# Design review: a minibinder for an excisionase family DNA-binding protein

The target is an excisionase family DNA-binding protein from Actinomycetes, possibly a single domain of it.

Target sequence: MRTLEASSVPQRELDELSTLAERLPEHSPLRECLVNLRDSVVAGQDFSFVANEQQLTPSAAAKIIGVSRGHVYKLMDSNALPFVRVGNDRRTTFGDVQAFIAGQQDERQKMAVRAAHPSRTRETARAEQQG

Starting binder sequence: SNIYYFRQTKEGYYIVHFKDGKTTYFKIDNGYFAKLFFKALFESDSFAEPLRRLSKALDFFEEYGEIKSEEEFEKAYKYVFSN

Predicted structure:
């Protein structure tokens, strides 16, 4: 997992990011992303870069989920969060942590969206859950 | 505080935002430009290289137009990453 530290970004690069965003169409998803990225860096927000297959320790998973490390072990023991053993250690993946979070949050959103457009939202939700 | 992650999957890149126990997803579906920028960002320790690559990608687009095929993407990719 790599981290881009907000404090390491000079103002010149923030200005250049803004200039490049202006070259994109106003409603472009990439333009909106660049503007949000700039604003977050200005606010002091660091960014982590995580591949779906990135192995995570229970401690890292706890930080991402927003629970204690002990709670992550309970999730693993109950088979709610998939993991593998590496010697005496446990490892999960960012994709599995992501699917766990999406599954909990998605239950409420899926119920509302399924009532309106089941087939289309099922396709989108299925892709996110499979990850 | 806010936590942002760039997630890589088989289908592309996502921005994952965690705030107050709530998760929001944004799939990057901007085709070839997003791929070029986020590839550089994912492989870099700073904004300097990704910004340079995005600038080159925009220059390519303004010169040669919209990328509509894998062949055109390969040309754009070589231009952007050839230094």
């Amino acid at each position: 997992m790599r981290t881009l530290e907000a404090s390491s970004v000079p103002q010149r690069e923030l200005d250049e990011l803004s200039t490049l965003a202006e070259r994109l169409p106003e409603h472009s998803p990439l333009r909106e992303c660049l503007v949000n990225l700039r604003d977050s860096v200005v606010a002091g927000q660091d960014f982590s870069f995580v591949a779906n297959e990135q192995q995570l320790t229970p401690s890292a998973a706890a930080k991402i989920i927003g629970v204690s490390r002990g709670h992550v072990y309970k999730l693993m023991d109950s088979n709610a969060l998939p993991f593998v053993r590496v010697g005496n250690d446990r490892r999960t993946t960012f994709g599995d942590v992501q699917a766990f979070i999406a599954g909990q949050q998605d239950e409420r959103q899926k119920m509302a969206v399924r009532a309106a457009h089941p087939s289309r939202t099922r396709e989108t939700a299925r892709a996110e859950q499979q990850g | 505080s806010n936590i942002y992650y760039f997630r890589q999957t088989k289908e592309g890149y996502y921005i994952v935002h965690f705030k107050d126990g709530k998760t929001t997803y944004f799939k990057i579906d901007n085709g070839y430009f997003a791929k070029l920028f986020f590839k550089a960002l994912f492989e870099s320790d700073s904004f300097a290289e990704p910004l340079r690559r995005l600038s080159k990608a925009l220059d390519f687009f303004e010169e040669y137009g919209e990328i509509k095929s894998e062949e055109e993407f390969e040309k754009a990719y070589k231009y952007v990453f050839s230094n």

All structures here are modelled, and every effect on binding is predicted from those models rather than measured.

## 1. T9H, N30V, L41N, E62D

The starting binder is the first baseline. Its L41, in helix 1, rests against target F49, and E62, in helix 2, forms a salt bridge with target R23. In the loops, T9 grazes target N52 and N30 has no regular partner. The edits are predicted to weaken binding. The design cannot be placed reliably on the target, but burying a polar asparagine beside an aromatic ring is a plausible cost.

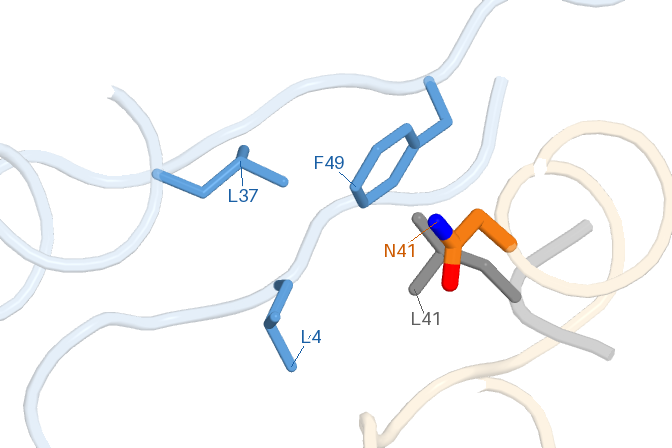
L41N, with the old side chain gray, the new one orange, and target L4, L37 and F49 blue. In every panel, a dashed line is a polar contact in that particular model; the discussion ignores those that don't recur across predictions.

## 2. K22M, F42Y

K22, on strand 3, brushes target Q105. F42, in helix 1, contacts target F49, V50 and A51 and makes a backbone hydrogen bond to target R2. Predicted binding is essentially unchanged. Y42 keeps only target R2 and F49, and M22 finds no partner, suggesting that the other contacts matter little.

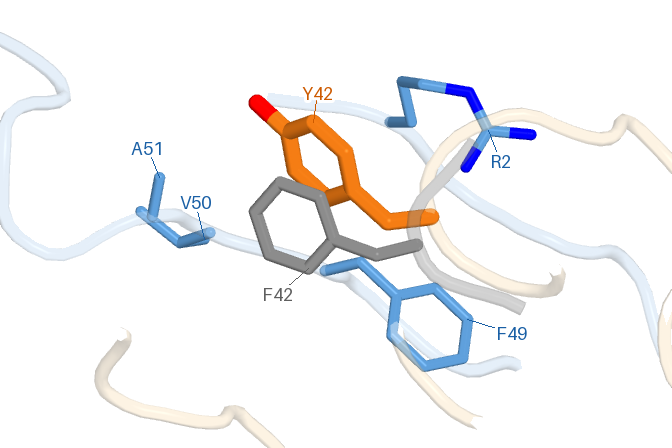
F42Y beside target R2, F49, V50 and A51.

## 3. F6W, R7L, A34K, E62M

On strand 1, F6 lies against target L37, F47 and F49 and pairs its backbone with target S48 and V50. R7 hydrogen-bonds to target N52 and touches target F94 and Q98. A34, in helix 1, grazes target L30, and E62 pairs with target R23. This design is expected to be a much weaker binder. Its placement is uncertain, though a bulky tryptophan or a lysine near hydrophobic surface could be responsible.

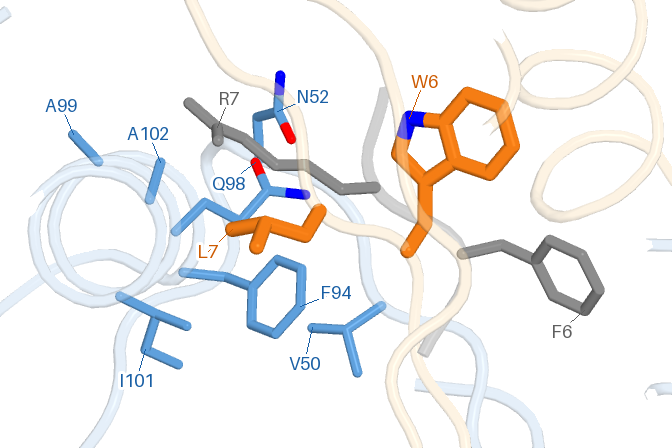
F6W and R7L near target V50, N52, F94 and Q98.

## 4. Y4I, Y5R, F42L

On strand 1, Y4 touches target Q45 and F47 and pairs with the backbone of target S48, while Y5 contacts target M1, S48, V50, I64 and F94. F42 covers target F49 to A51. Predicted affinity holds about level. In a shifted pose, I4 keeps the pairing and meets target L37, F47 and F49, while R5 retains only target F94 and L42 only target F49. Hydrophobic gains may offset the losses.

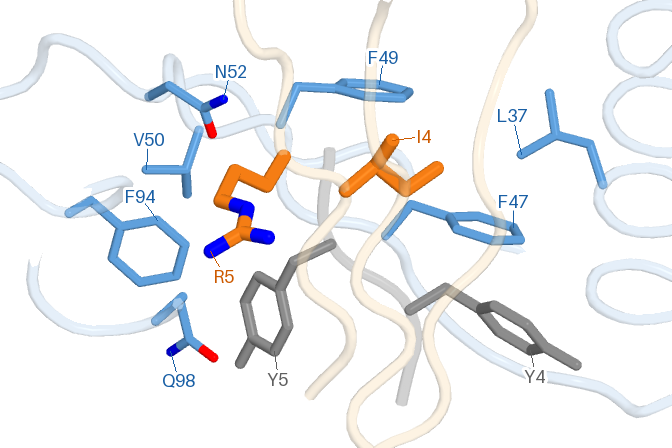
Y4I and Y5R near target L37, F47, F49 and F94, with the old binder overlaid on the new pose.

## 5. L54I

L54, in helix 2, leans on target L20. The edit is predicted to have little effect on binding. The pose moves, but I54 still meets target L20, so either aliphatic shape seems adequate.

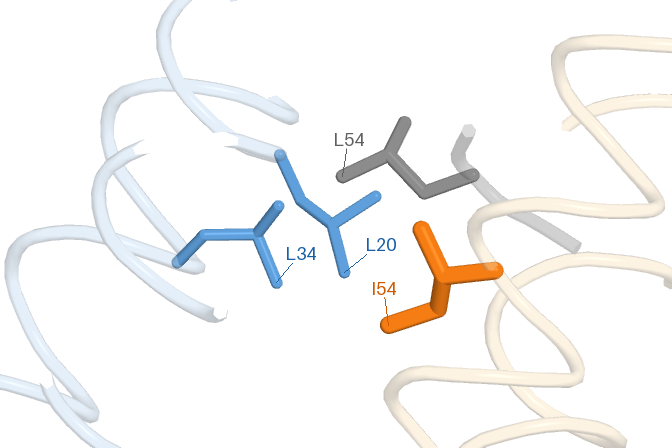
L54I with target L20 and L34.

## 6. E62V

This edit removes the helix 2 carboxylate that pairs with target R23. The design is expected to bind about as tightly as the baseline. V62 only skims the arginine, and the pose shifts, with binder N2 replacing F6 in pairing with target S48. The salt bridge appears dispensable, perhaps because binder D59 offers another nearby negative charge.

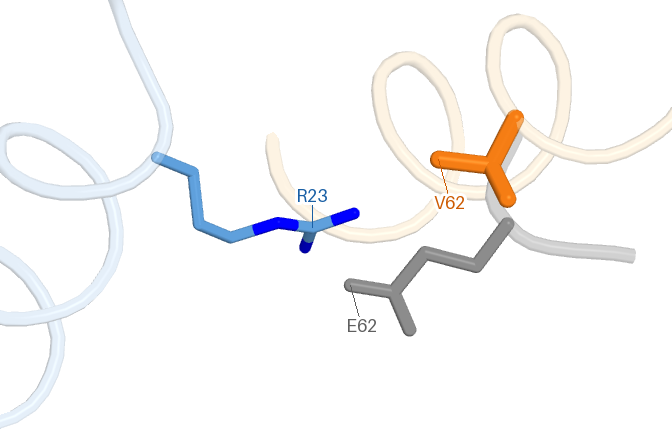
E62V beside target R23.

## 7. Y4E, F26L, E43F, A48L

Y4 lies against target Q45 and F47, while F26, on strand 3, has no consistent contact. In the helices, E43 grazes target R2 and A48 grazes target E13. Predicted binding is reduced. No dependable pose emerges. Since isoleucine is tolerated at position 4, a charge beside target F47 is a reasonable suspect, though it is not tested alone.

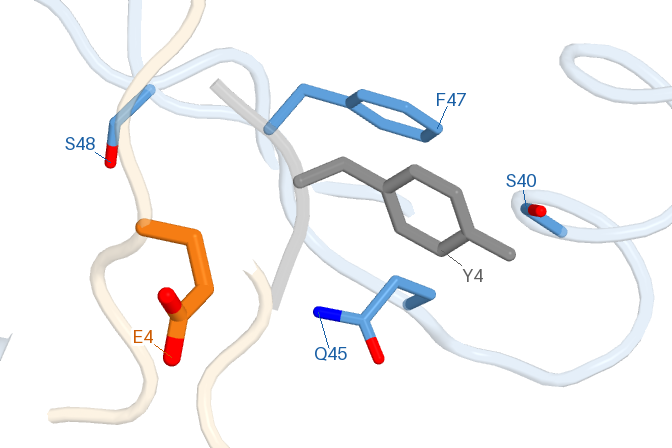
Y4E overlaid on the earlier pose, with target S40, Q45, F47 and S48.

## 8. D45I, S46L, F47V

Binder F47, in helix 2, nestles among target L4, V9, E13, L17, L37 and V41. In the preceding loop, D45 brushes target R2 and L4, and S46 brushes target L4. These edits are expected to reduce affinity. The new contacts cannot be read with confidence. Valine probably underfills the hydrophobic pocket, although losing the polar loop residues may also matter.

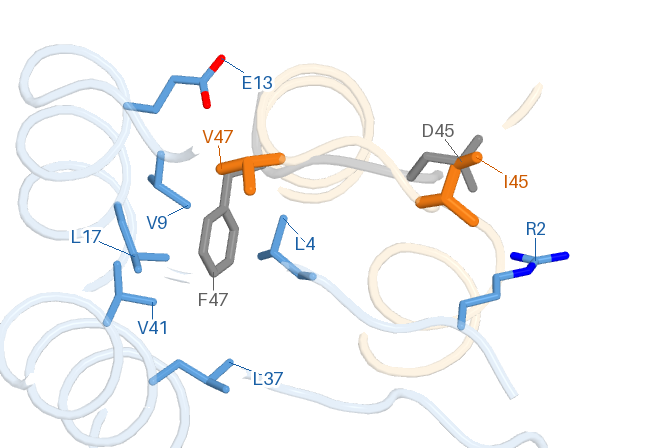
F47V and D45I among target R2, L4, V9, E13, L17, L37 and V41.

## 9. L41N, S55T, L58N, E62D

L41 contacts target F49. Along helix 2, S55 touches target L20, L58 covers target L20, R23 and L24, and E62 pairs with target R23. The design is predicted to bind far more weakly, and its position is unresolved. It shares L41N and E62D with design 1, so making another interface leucine polar may explain the larger loss, though other edits differ too.

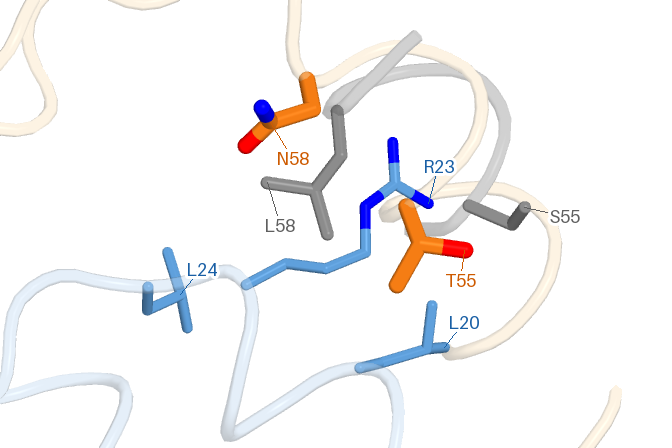
L58N and S55T overlaid on the earlier pose, with target L20, R23 and L24.

## 10. Y5F, F6G

Both strand 1 rings make broad contacts: Y5 with a patch including target V50, I64 and F94, and F6 with target L37, F47 and F49. Predicted binding stays about the same. The binder shifts, F5 pairs with the backbone of target S48, and G6 makes little contact. New contacts from binder F26 to target C33 and binder D29 to target P29 may compensate for the missing ring.

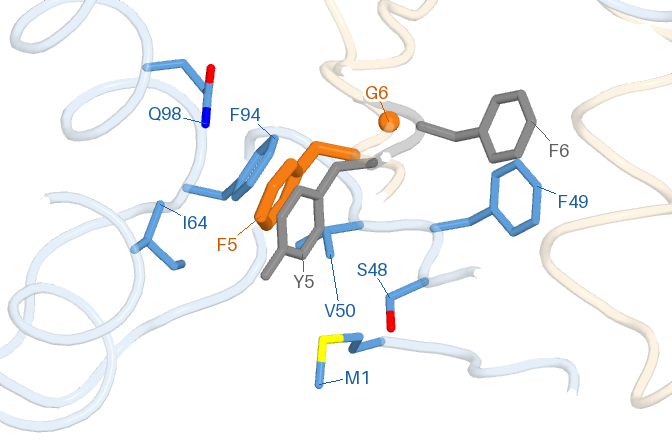
Y5F and F6G near target S48, F49, V50, I64 and F94.

## 11. F61W

F61, in helix 2, has no lasting contact with the target. The edit is predicted to strengthen binding. W61 reaches target P25, probably because the larger indole spans a gap and offers a flat face to the proline ring. This design becomes the baseline.

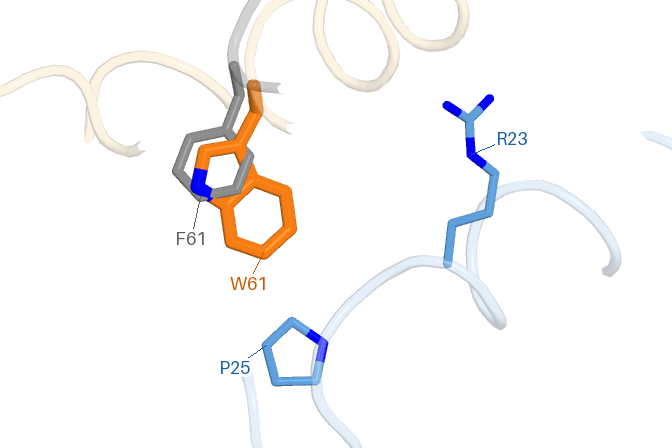
F61W with target R23 and P25.

## 12. R7L, I15V

In the baseline, R7 hydrogen-bonds to target N52 and Q98 and rests on target F94. I15, on strand 2, touches target C33. Predicted binding is improved, and both edits carry forward. L7 merely grazes target N52 and V15 still meets target C33, so local contacts do not explain the gain. New hydrogen bonds from binder N2 to target S40 and D46 may contribute.

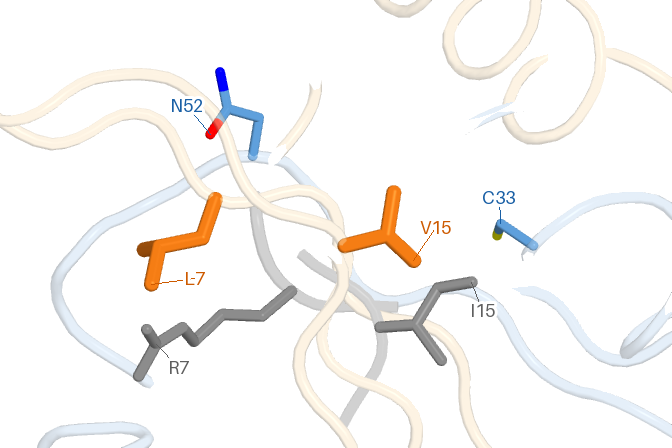
R7L and I15V near target C33 and N52, with the old binder overlaid on the new pose.

## 13. K19R, L51F, L54W

K19, on strand 2, hydrogen-bonds to target Q45. In helix 2, L51 contacts target E13, E16, L17 and L20, and L54 contacts target L20. The design is expected to be a weaker binder. R19 keeps the hydrogen bond, F51 loses the target glutamates, and W54 adds target L34. The pose shifts, and binder Y4 and H17 lose hydrogen bonds to target N36. The larger rings may crowd the helical interface.

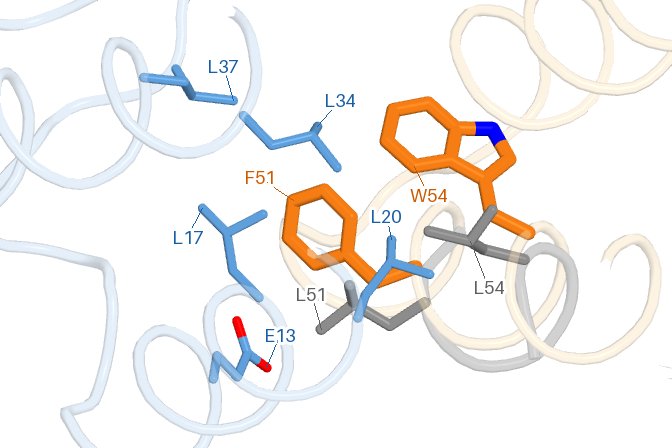
L51F and L54W near target E13, L17, L20 and L34, with the old binder overlaid on the new pose.

## 14. F42S

F42 now touches target A51 and makes its backbone hydrogen bond to target R2. No appreciable change in affinity is predicted. S42 preserves that bond and contacts target F49. Together with designs 2 and 4, this suggests that the side chain here contributes little.

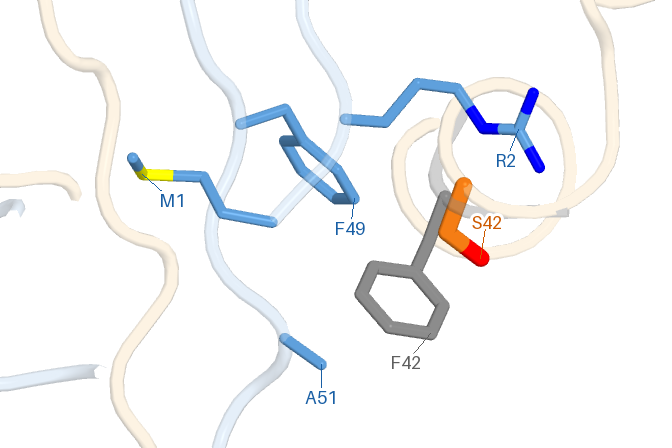
F42S beside target M1, R2, F49 and A51.

## 15. L7R, V16P, P50M, L58I

L7 grazes target N52, and V16, on strand 2, touches target F94. In helix 2, P50 has no stable partner and L58 covers target L20, R23 and L24. The edits are expected to enhance affinity, and all enter the baseline. In a shifted pose, the restored R7 meets target F94, P16 meets target F47, M50 reaches target L37, and I58 keeps the leucine's partners. Methionine may help by burying more hydrophobic surface, but no edit is isolated.

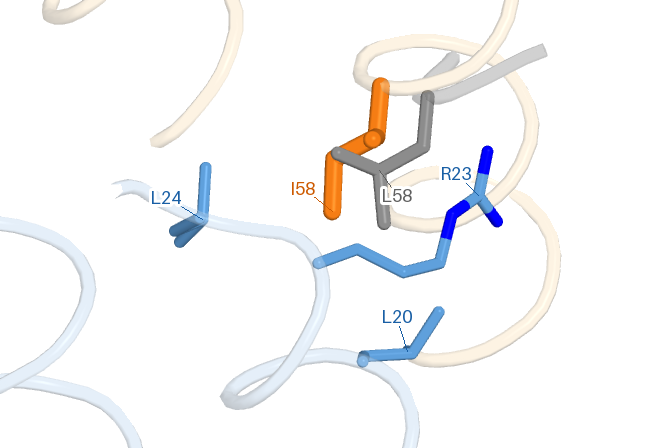
L58I against target L20, R23 and L24.

## 16. L41M

L41 sits against target F49, with a backbone hydrogen bond to target R2. Predicted binding is effectively unchanged. M41 keeps target F49 and adds target C33 but loses the hydrogen bond, possibly an even trade. Unlike asparagine, methionine keeps this site hydrophobic.

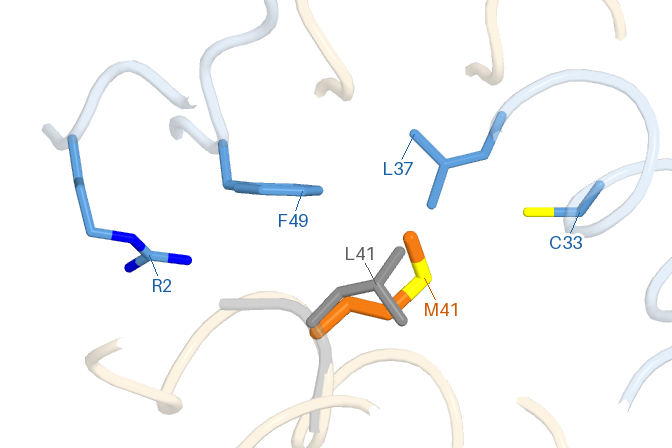
L41M with target R2, C33, L37 and F49.

## 17. F18M, I28T, F37I

F18, on strand 2, skims target S40. I28, on strand 3, touches target P29 and L30, and F37, in helix 1, covers target L30, C33 and L34. The design is expected to bind much like the baseline. M18 and T28 lack regular contacts, and I37 keeps only target L30. The pose shifts, and new hydrogen bonds from binder N2 and Y4 may make up the difference.

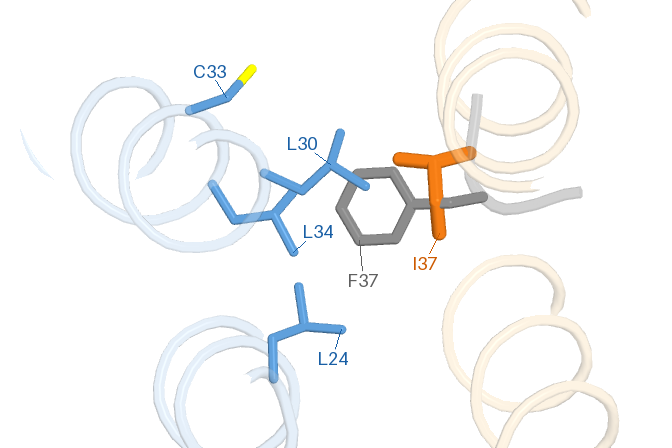
F37I near target L24, L30, C33 and L34.

## 18. I3T, Y14L, L41M

I3, on strand 1, touches target F47 and S48. Y14, on strand 2, has no persistent contact, and L41 engages target F49 and R2. This design is predicted to bind more tightly and becomes the baseline. T3 keeps target F47, L14 brushes target N52, and M41 meets target C33 and F49, while binder R7 regains its hydrogen bond to target N52. Because L41M alone is neutral, the gain probably requires I3T, Y14L or a combination of the edits.

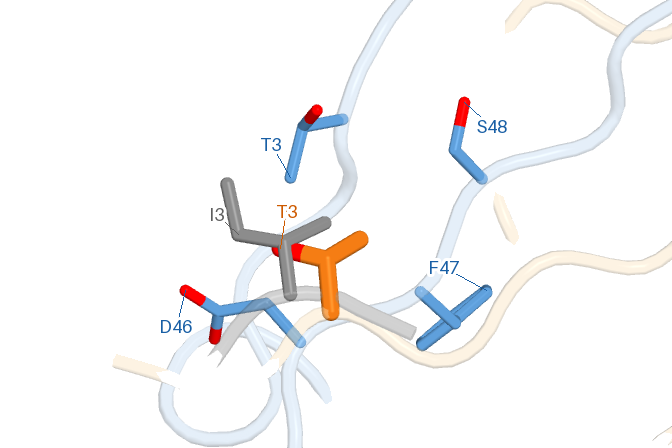
I3T beside target T3, D46, F47 and S48.

## 19. V15I

V15 contacts target C33 and N36, and this edit restores the starting isoleucine. Predicted binding is about the same, so the baseline keeps valine. I15 retains only target C33, and binder K10 loses target E53. Either branched side chain seems to suit this position.

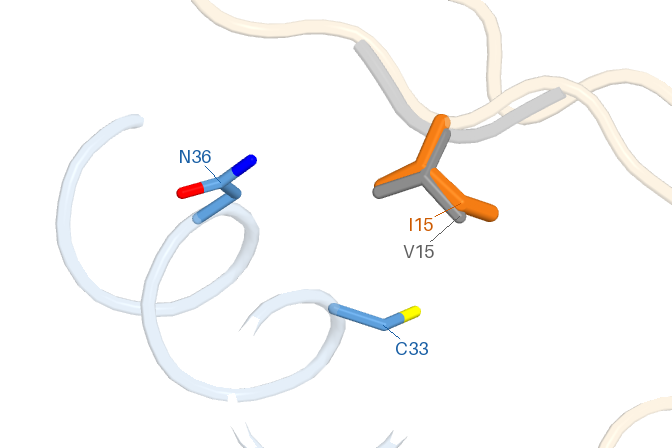
V15I with target C33 and N36.

## The final design and what the target wants

Design 18 is the best overall. It has a confidently modelled interface and is expected to be a much stronger binder than the start, from which it differs by I3T, Y14L, I15V, V16P, L41M, P50M, L58I and F61W.

Final binder sequence: SNTYYFRQTKEGYLVPHFKDGKTTYFKIDNGYFAKLFFKAMFESDSFAEMLRRLSKAIDFWEEYGEIKSEEEFEKAYKYVFSN

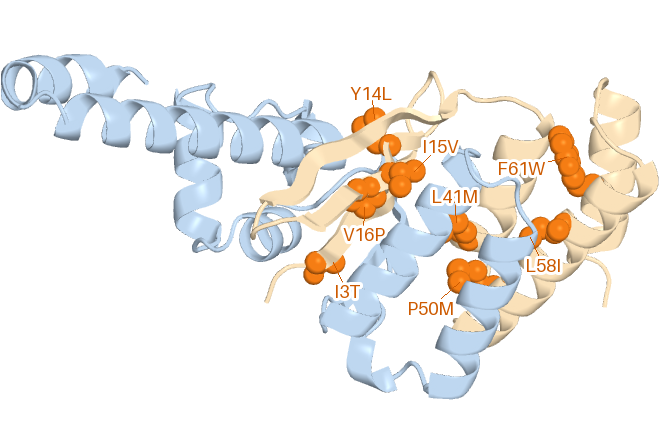
The final complex, with the target pale blue, the binder pale orange, and side chains that differ from the start as orange spheres.

The predictions favor a binder that extends the target's sheet and covers the neighboring hydrophobic helices. Binder Y4, F6 and Q8 pair their backbones with the target stretch from D46 to N52, while Y5 and R7 reach target F94. An aromatic or aliphatic residue suits binder position 4. In helix 1, F33, F37 and F38 gather around target L30, and position 41 takes leucine or methionine against target F49.

In helix 2, the favored pattern is phenylalanine at 47, methionine at 50 toward target L37, and medium aliphatic residues at 51 and 58 around target L20. Binder D59 and E62 pair with target R23, although E62 appears replaceable, as does F42 in helix 1. F61W is the only edit predicted to improve binding on its own, though its contact with target P25 is not among the steady contacts of the final model.

The predictions disfavor designs with asparagine at binder position 41 or 58, glutamate at 4, valine at 47, or larger rings at 6, 51 and 54. Each of these warnings comes from grouped edits, so the individual causes remain inferences.